A minibinder against the C-terminal domain of a DMP19-family protein

The binder covered a mostly helical surface of a Flavobacterium protein containing a DNA mimic DMP19 C-terminal domain. This surface mixed acidic side chains with exposed aromatic rings, amides and nonpolar patches. The 93-residue starting design met it with its first and fourth helices and a long terminal loop.

Target sequence: MNENLSNSDLIDFVYYEIACEKMKAIDFSNYAEWKKVVSEMALPIATVYRIGILNQQVMNGGFIQYFDNGYGIFAQETVEDFKRIGAHLSFEILNRCLTLINPKGYEAERFFELVSNQEYESYESLFTKELNELDRKYFNLDDDENLEDLLAAYLRQSQI

Starting design: DEKVRERAEFFLGLVLEFLARHGEELAEEFRRRFREEAARGPEPAAEFADEFLRAVDLSPADKRVLRGLLLLLLAAASGQPVLSRKVRFRFER

Computed backbone of the complex, before any changes:
Amino acid sequence: MNENLSNSDLIDFVYYEIACEKMKAIDFSNYAEWKKVVSEMALPIATVYRIGILNQQVMNGGFIQYFDNGYGIFAQETVEDFKRIGAHLSFEILNRCLTLINPKGYEAERFFELVSNQEYESYESLFTKELNELDRKYFNLDDDENLEDLLAAYLRQSQI
Amino acid sequence: DEKVRERAEFFLGLVLEFLARHGEELAEEFRRRFREEAARGPEPAAEFADEFLRAVDLSPADKRVLRGLLLLLLAAASGQPVLSRKVRFRFER
Repeated sequence: MNENLSNSDLIDFVYYEIACEKMKAIDFSNYAEWKKVVSEMALPIATVYRIGILNQQVMNGGFIQYFDNGYGIFAQETVEDFKRIGAHLSFEILNRCLTLINPKGYEAERFFELVSNQEYESYESLFTKELNELDRKYFNLDDDENLEDLLAAYLRQSQI
Repeated sequence: DEKVRERAEFFLGLVLEFLARHGEELAEEFRRRFREEAARGPEPAAEFADEFLRAVDLSPADKRVLRGLLLLLLAAASGQPVLSRKVRFRFER
């Protein structure tokens, strides 16, 4: 256990030194290969990876960028990650994004196809305002939910 | 910071491997220009990455992959924590 690391340093260590090291030889245009490598990680490691990439994409260009750049292939798992670590506000935000992107409620394999092929683009113009509002809610969570502290607590509890 | 530099070099490697699949010249051009601009600071590096992404002759699908990788490279190079809530770069979608 890395008790002496700050929360951010612990998360960065797990993200960069453990999770990202498993990405060395991936063809990132091969979404199935990418998702498979992540699915093979231990659950705490995968949790850090999925939340980390979501944060970096959403804080840069919002949820639409997160989906457009292919990171949405992890969205259903990331909803469960937020729930598992007690990040209930982030959970509600991403779950609402999924309702907008996946209104027909497609399950895992069909959802993977939806995002991989960007089939949701036929819906984008209808939901841009709602997605922008969800971005703002996510940007401002620090007042109500400390995602860094929650994820770090989960990691320390998992004895990583 | 040595850790920041090592992490940035890792993601630069991912960008270069992706570009090399589309042409060794693309990868060589990006490596040279990115290192030149990064030596001048984080803002020149980000501006170059954005310009490169807009100009490169790749399919829209491949540009989306490259955009994601470039963002990861710039994020690593910034030294900001993974869960940083600070606004960074904005690339065209």

All structures and binding effects here were computed, and only experiments could confirm them. Each mutant was made from, and compared with, the best design so far. Swapped residues always belonged to the binder.

1. Leucine 14 to methionine was paired with leucine 83 to asparagine. The first had touched target Lys24 and Phe28, the second a patch including target Ile11, Leu147 and Leu151. The mutant ranked far worse. No reliable pose emerged, perhaps because a polar amide suited that greasy patch poorly.

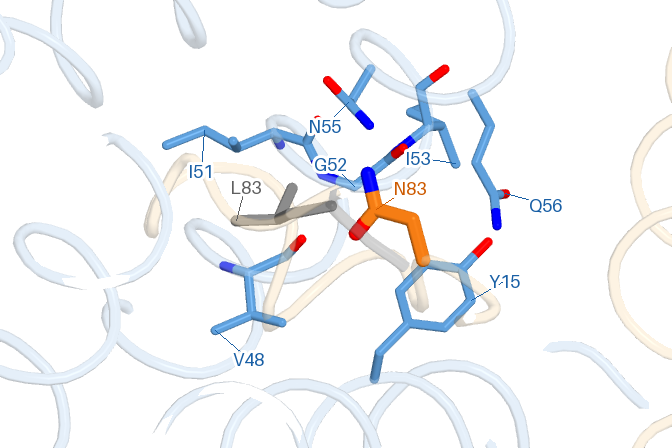
Leucine 83 to asparagine, overlaid on the earlier pose near target Ile51 and Asn55, with old side chain gray, new orange and target blue. Here and below, any dashes link polar atoms that lie close in one sampled model; some don't hold up in repeat predictions, and the text doesn't count them.

2. Arginine 7 to glutamine came with phenylalanine 10 to glutamine. The arginine had touched target Tyr16 and paired with target Glu17; the ring had rested on target Cys20 and Lys24. The modelled interface deteriorated sharply. Neither glutamine held a contact and the binder shifted, suggesting that the first helix had lost its anchorage.

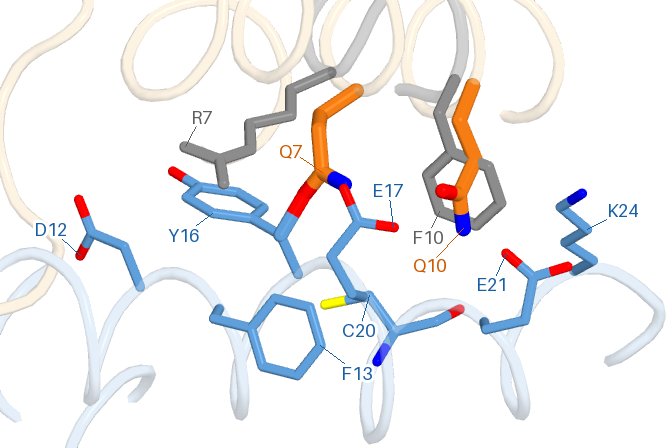
Arginine 7 and phenylalanine 10 to glutamine, near target Tyr16, Glu17 and Cys20.

3. Arginine 7 to phenylalanine accompanied arginine 64 to histidine, replacing partners of target Tyr16 and Glu17, and of target Gln118, respectively. This was a much poorer predicted binder. The histidine hydrogen-bonded to target Asn69, and the phenylalanine lay against target Tyr16, Glu17, Cys20 and Glu21. Broader packing apparently could not replace positive charge on this acidic surface.

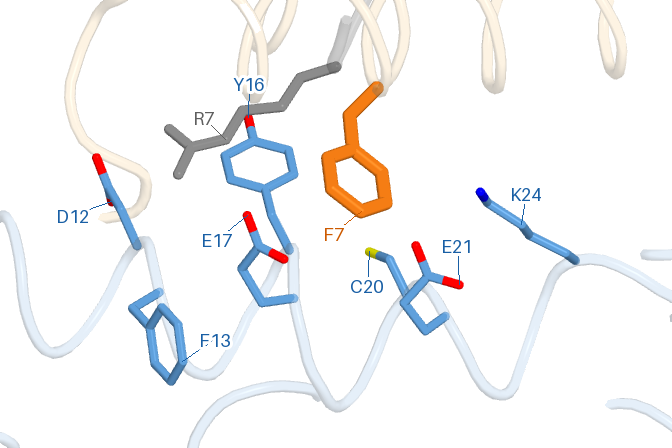
Arginine 7 to phenylalanine, near target Tyr16, Glu17 and Glu21.

4. Phenylalanine 11 to glutamate was combined with glutamate 17 to asparagine. The ring had covered target Tyr16 and Cys20, while the glutamate grazed target Lys24. The modelled interface improved, and both swaps were carried forward. Binder Glu11 still touched target Tyr16, and binder Asn17 hydrogen-bonded to the backbone of target Lys24. Binder Arg7 switched its salt bridge to target Asp12, and binder Val65 reached target Tyr31. The new bond and these adjustments may have outweighed the lost ring.

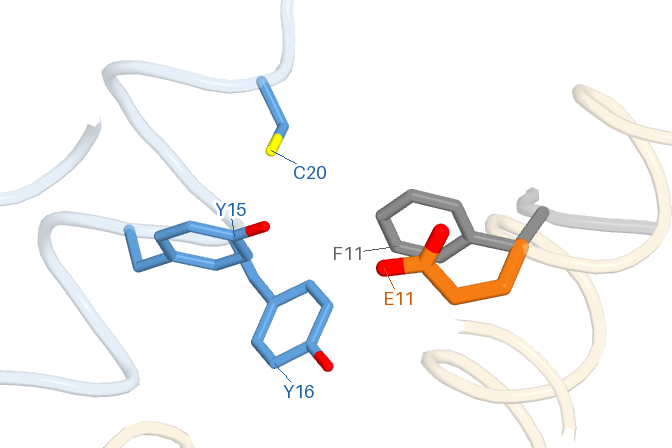
Phenylalanine 11 to glutamate, near target Tyr16 and Cys20.

5. Arginine 21 to glutamate went with phenylalanine 89 to leucine. The arginine had bonded to the backbone of target Ala25 and touched Asp27; the phenylalanine's backbone had bonded to target Asn60. The mutant was predicted to bind far more weakly. The leucine preserved its backbone bond, but the glutamate lost contact, plausibly repelled by the aspartate.

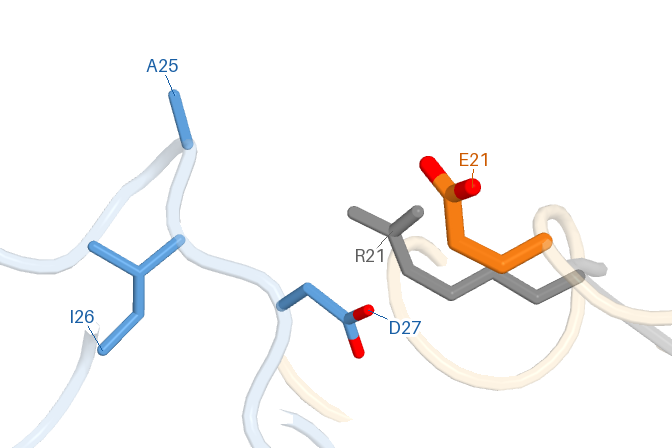
Arginine 21 to glutamate, near target Ala25 and Asp27.

6. The swaps were glutamate 11 to phenylalanine, beside target Tyr16; glutamate 25 to aspartate, off the interface; and valine 65 to threonine, against target Phe28, Ser29 and Tyr31. The mutant ranked worse. The restored ring regained target Cys20, but binder Arg7 returned to target Glu17 and the threonine missed target Tyr31. Undoing the earlier adjustments was a possible cause.

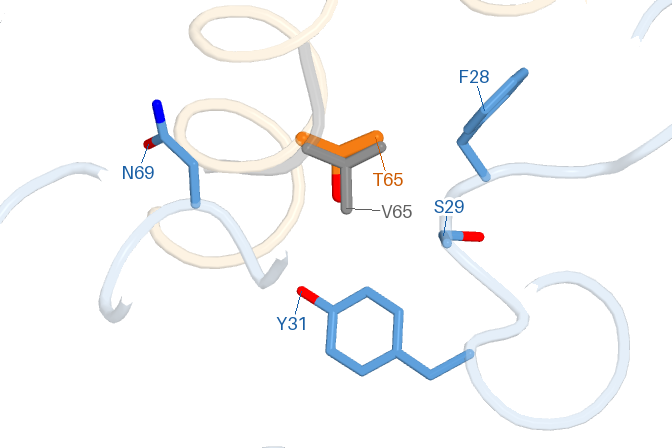
Valine 65 to threonine, near target Phe28, Ser29 and Tyr31.

7. Phenylalanine 10 to tyrosine, against target Cys20 and Lys24, joined glutamate 11 to alanine, against target Tyr16. By the model, binding became much less likely. The tyrosine added a bond to the backbone of target Cys20, but the alanine touched nothing, and the fourth helix lost contacts with target Tyr31, Gln56 and Gln57. The binder may have seated less well overall.

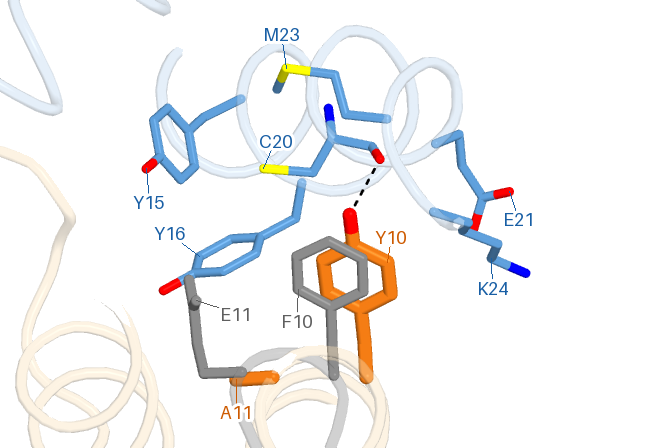
Phenylalanine 10 to tyrosine and glutamate 11 to alanine, near target Tyr16, Cys20 and Lys24.

8. Phenylalanine 18 to isoleucine, arginine 21 to histidine and leucine 83 to arginine came together. The old residues had respectively brushed target Asp27 and Ser29, engaged target Ala25 and Asp27, and covered the patch around target Leu147. The result ranked far worse. The model found no dependable pose; placing charge on a nonpolar patch and shortening residue 21 were both plausible causes.

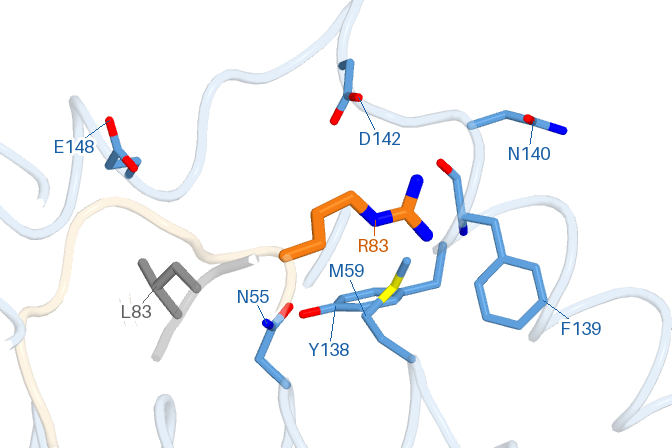
Leucine 83 to arginine, overlaid on the earlier pose near target Asn55, Tyr138 and Glu148.

9. Leucine 14 to phenylalanine, against target Met23, Lys24 and Phe28, accompanied arginine 64 to lysine, against target Asp68 and Gln118. The ranking was essentially unchanged, and neither swap was kept. The ring touched target Cys20, Met23 and Phe28, while the lysine retained both partners. Preserving nonpolar character and charge probably sufficed.

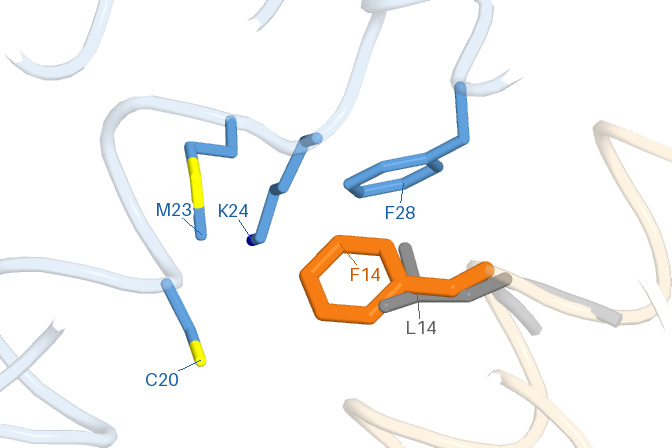
Leucine 14 to phenylalanine, near target Met23 and Phe28.

10. Phenylalanine 18 to leucine and arginine 90 to phenylalanine replaced light contacts, with target Asp27 and Ser29 and with target Asn60. Alongside came valine 82 to leucine, against target Asp12, Tyr15, Tyr16 and Gly52. The modelled interface held level, and the swaps were dropped. Binder Leu18 made no lasting contact, while binder Phe90 rested on target Asn60. Binder Leu82 kept backbone bonds to target Asp12 and Asn55 and reached Ile11, suggesting room for a larger aliphatic group.

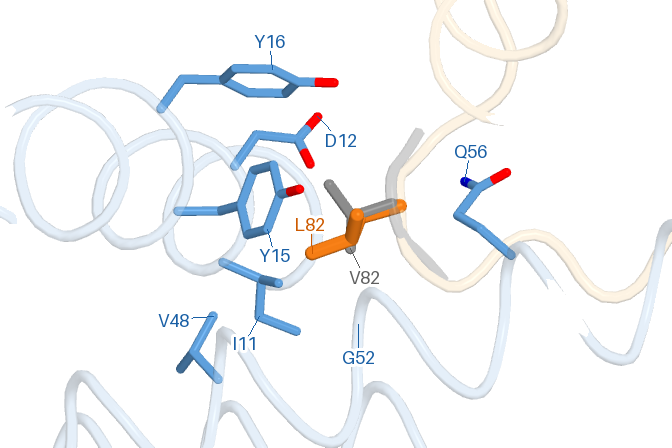
Valine 82 to leucine, near target Ile11, Tyr15 and Gly52.

11. Valine 65 to threonine, against target Phe28, Ser29 and Tyr31, was paired with leucine 72 to glutamine, against target Gln56 and Tyr71. A poorer predicted binder resulted. The threonine hydrogen-bonded to target Tyr31 and the glutamine to target Tyr71, but each packed less broadly. The new bonds probably did not repay that loss.

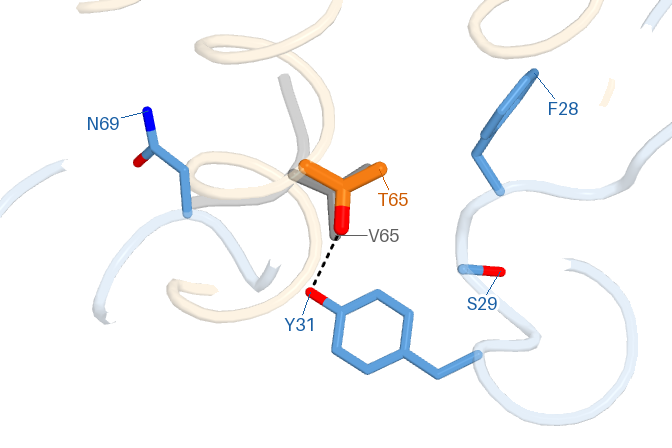
Valine 65 to threonine, beside target Phe28 and Tyr31.

12. Arginine 21 to phenylalanine, facing target Ala25 and Asp27, came with glycine 68 to serine, where the backbone had bonded to target Gln57. The modelled interface deteriorated greatly. The ring found no partner, and the serine bonded to target Tyr71 instead. Losing the arginine's long polar reach may have mattered, as might crowding by the serine.

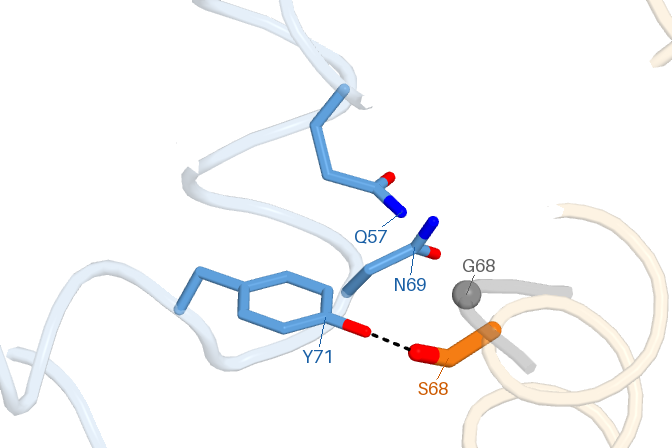
Glycine 68 to serine, near target Gln57 and Tyr71.

13. The swaps were leucine 69 to lysine, on target Phe28; valine 82 to serine, among target Tyr15, Tyr16 and Gly52; and arginine 90 to histidine, grazing target Asn60. Predicted binding weakened greatly. The lysine and histidine kept their predecessors' partners. The serine bonded to target Asp12 but lost Tyr16, Gly52 and Asn55. Two nonpolar contacts had turned polar, which probably cost more than the new bond supplied.

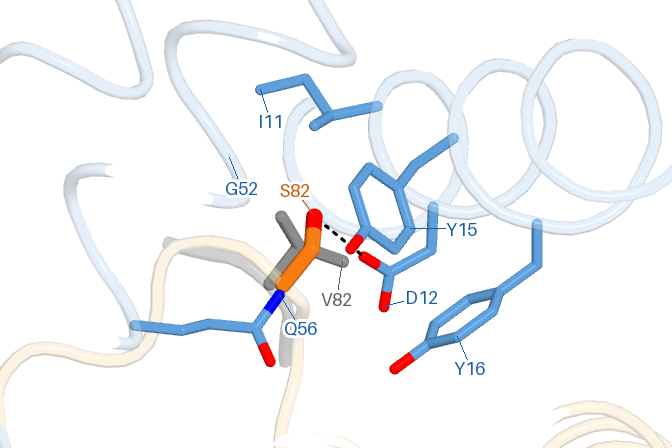
Valine 82 to serine, near target Asp12, Tyr15 and Tyr16.

14. Valine 65 to alanine, on the target's Phe28 and Tyr31 patch, joined arginine 85 to asparagine and arginine 93 to asparagine. Binder Arg85 had engaged target Asn55, Met59, Tyr138 and Asp142; binder Arg93 had paired with target Asp68 and Glu124. The mutant ranked worse. The alanine lost target Tyr31, binder Asn85 kept only target Asp142, and binder Asn93 disengaged. Lost reach and salt bridges were the likely reasons.

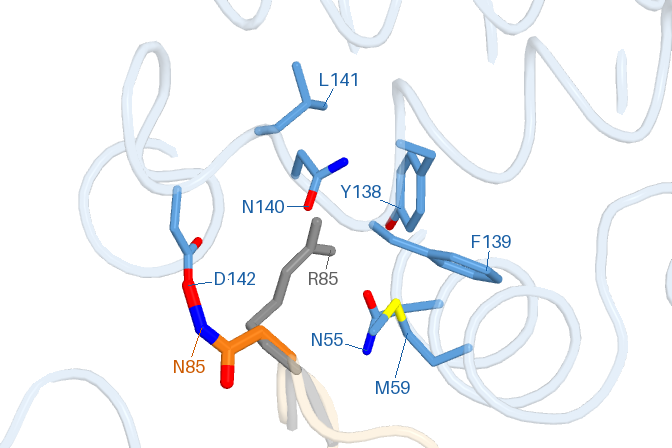
Arginine 85 to asparagine, near target Met59, Tyr138 and Asp142.

15. Leucine 71 to valine, proline 81 to serine and arginine 90 to tyrosine came together. The leucine had touched target Asn60, the arginine had grazed it, and the proline had brushed target Ser8 and Asp12. The mutant was predicted to bind more tightly, and all three swaps were carried forward. The valine added target Gln57, and the serine remained peripheral. The tyrosine packed on target Asn60 and paired backbones with it, while binder Arg88 paired backbones with target Met59. This strand-like arrangement may have helped, although mutant 10 showed part of it without benefit.

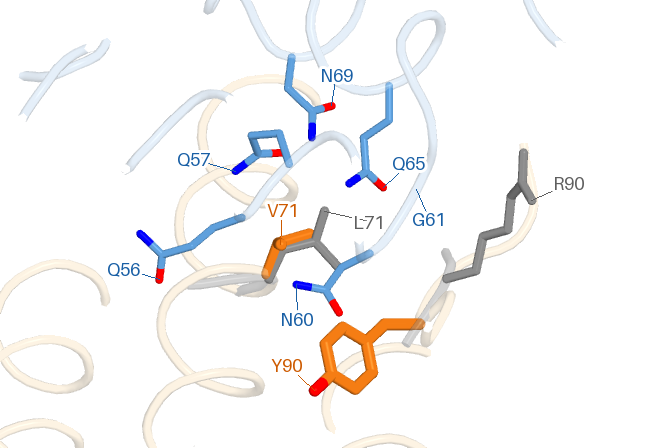
Leucine 71 to valine and arginine 90 to tyrosine, near target Gln57 and Asn60.

16. Arginine 7 to leucine, against target Asp12 and Tyr16, accompanied valine 65 to alanine, against target Phe28, Ser29 and Tyr31, and serine 84 to alanine, whose backbone had bonded to target Asn55. The mutant was a poorer predicted binder. That backbone bond survived, but residue 7's salt bridge and residue 65's contact with target Tyr31 vanished. New salt bridges from binder Lys3 apparently did not compensate.

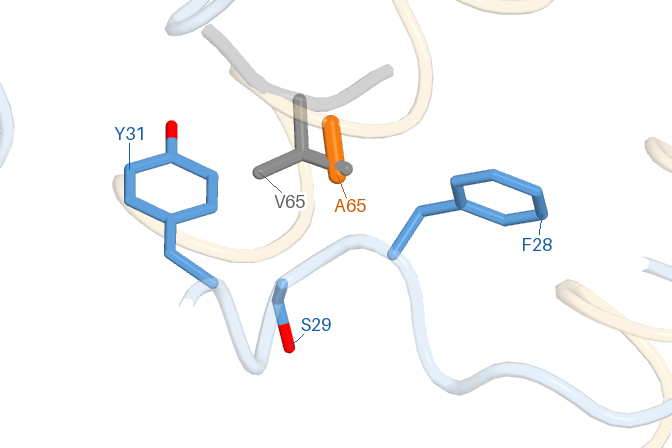
Valine 65 to alanine, near target Phe28, Ser29 and Tyr31.

Mutant 15 was the best design overall and ranked far better than the start. It carried Glu11, Asn17, Val71, Ser81 and Tyr90.

Final design: DEKVRERAEFELGLVLNFLARHGEELAEEFRRRFREEAARGPEPAAEFADEFLRAVDLSPADKRVLRGLLVLLLAAASGQSVLSRKVRFYFER

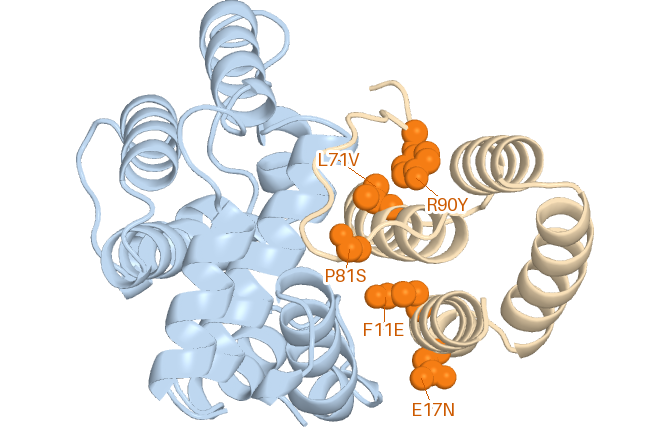
The final complex, with target pale blue, binder pale orange and side chains differing from the start as orange spheres.

Because swaps always came in groups, preferences at single positions remained inferences. The predictions favored arginines at binder positions 7, 21 and 85, facing target Asp12, Asp27 and Asp142. They favored nonpolar side chains elsewhere: phenylalanine at 10 on target Cys20, leucine or phenylalanine at 14 and valine at 65 around target Phe28, valine or leucine at 82 by target Tyr15, and leucine at 83 by target Leu147. They also favored binder Glu11 with Asn17, and Val71 with Ser81 and Tyr90, in a pose whose terminal loop bonded through its backbone to target Asn55, Met59 and Asn60. The changes to avoid, by the model, were removing those arginines, shrinking Val65, and trading nonpolar packing for polar groups, even when a hydrogen bond was gained.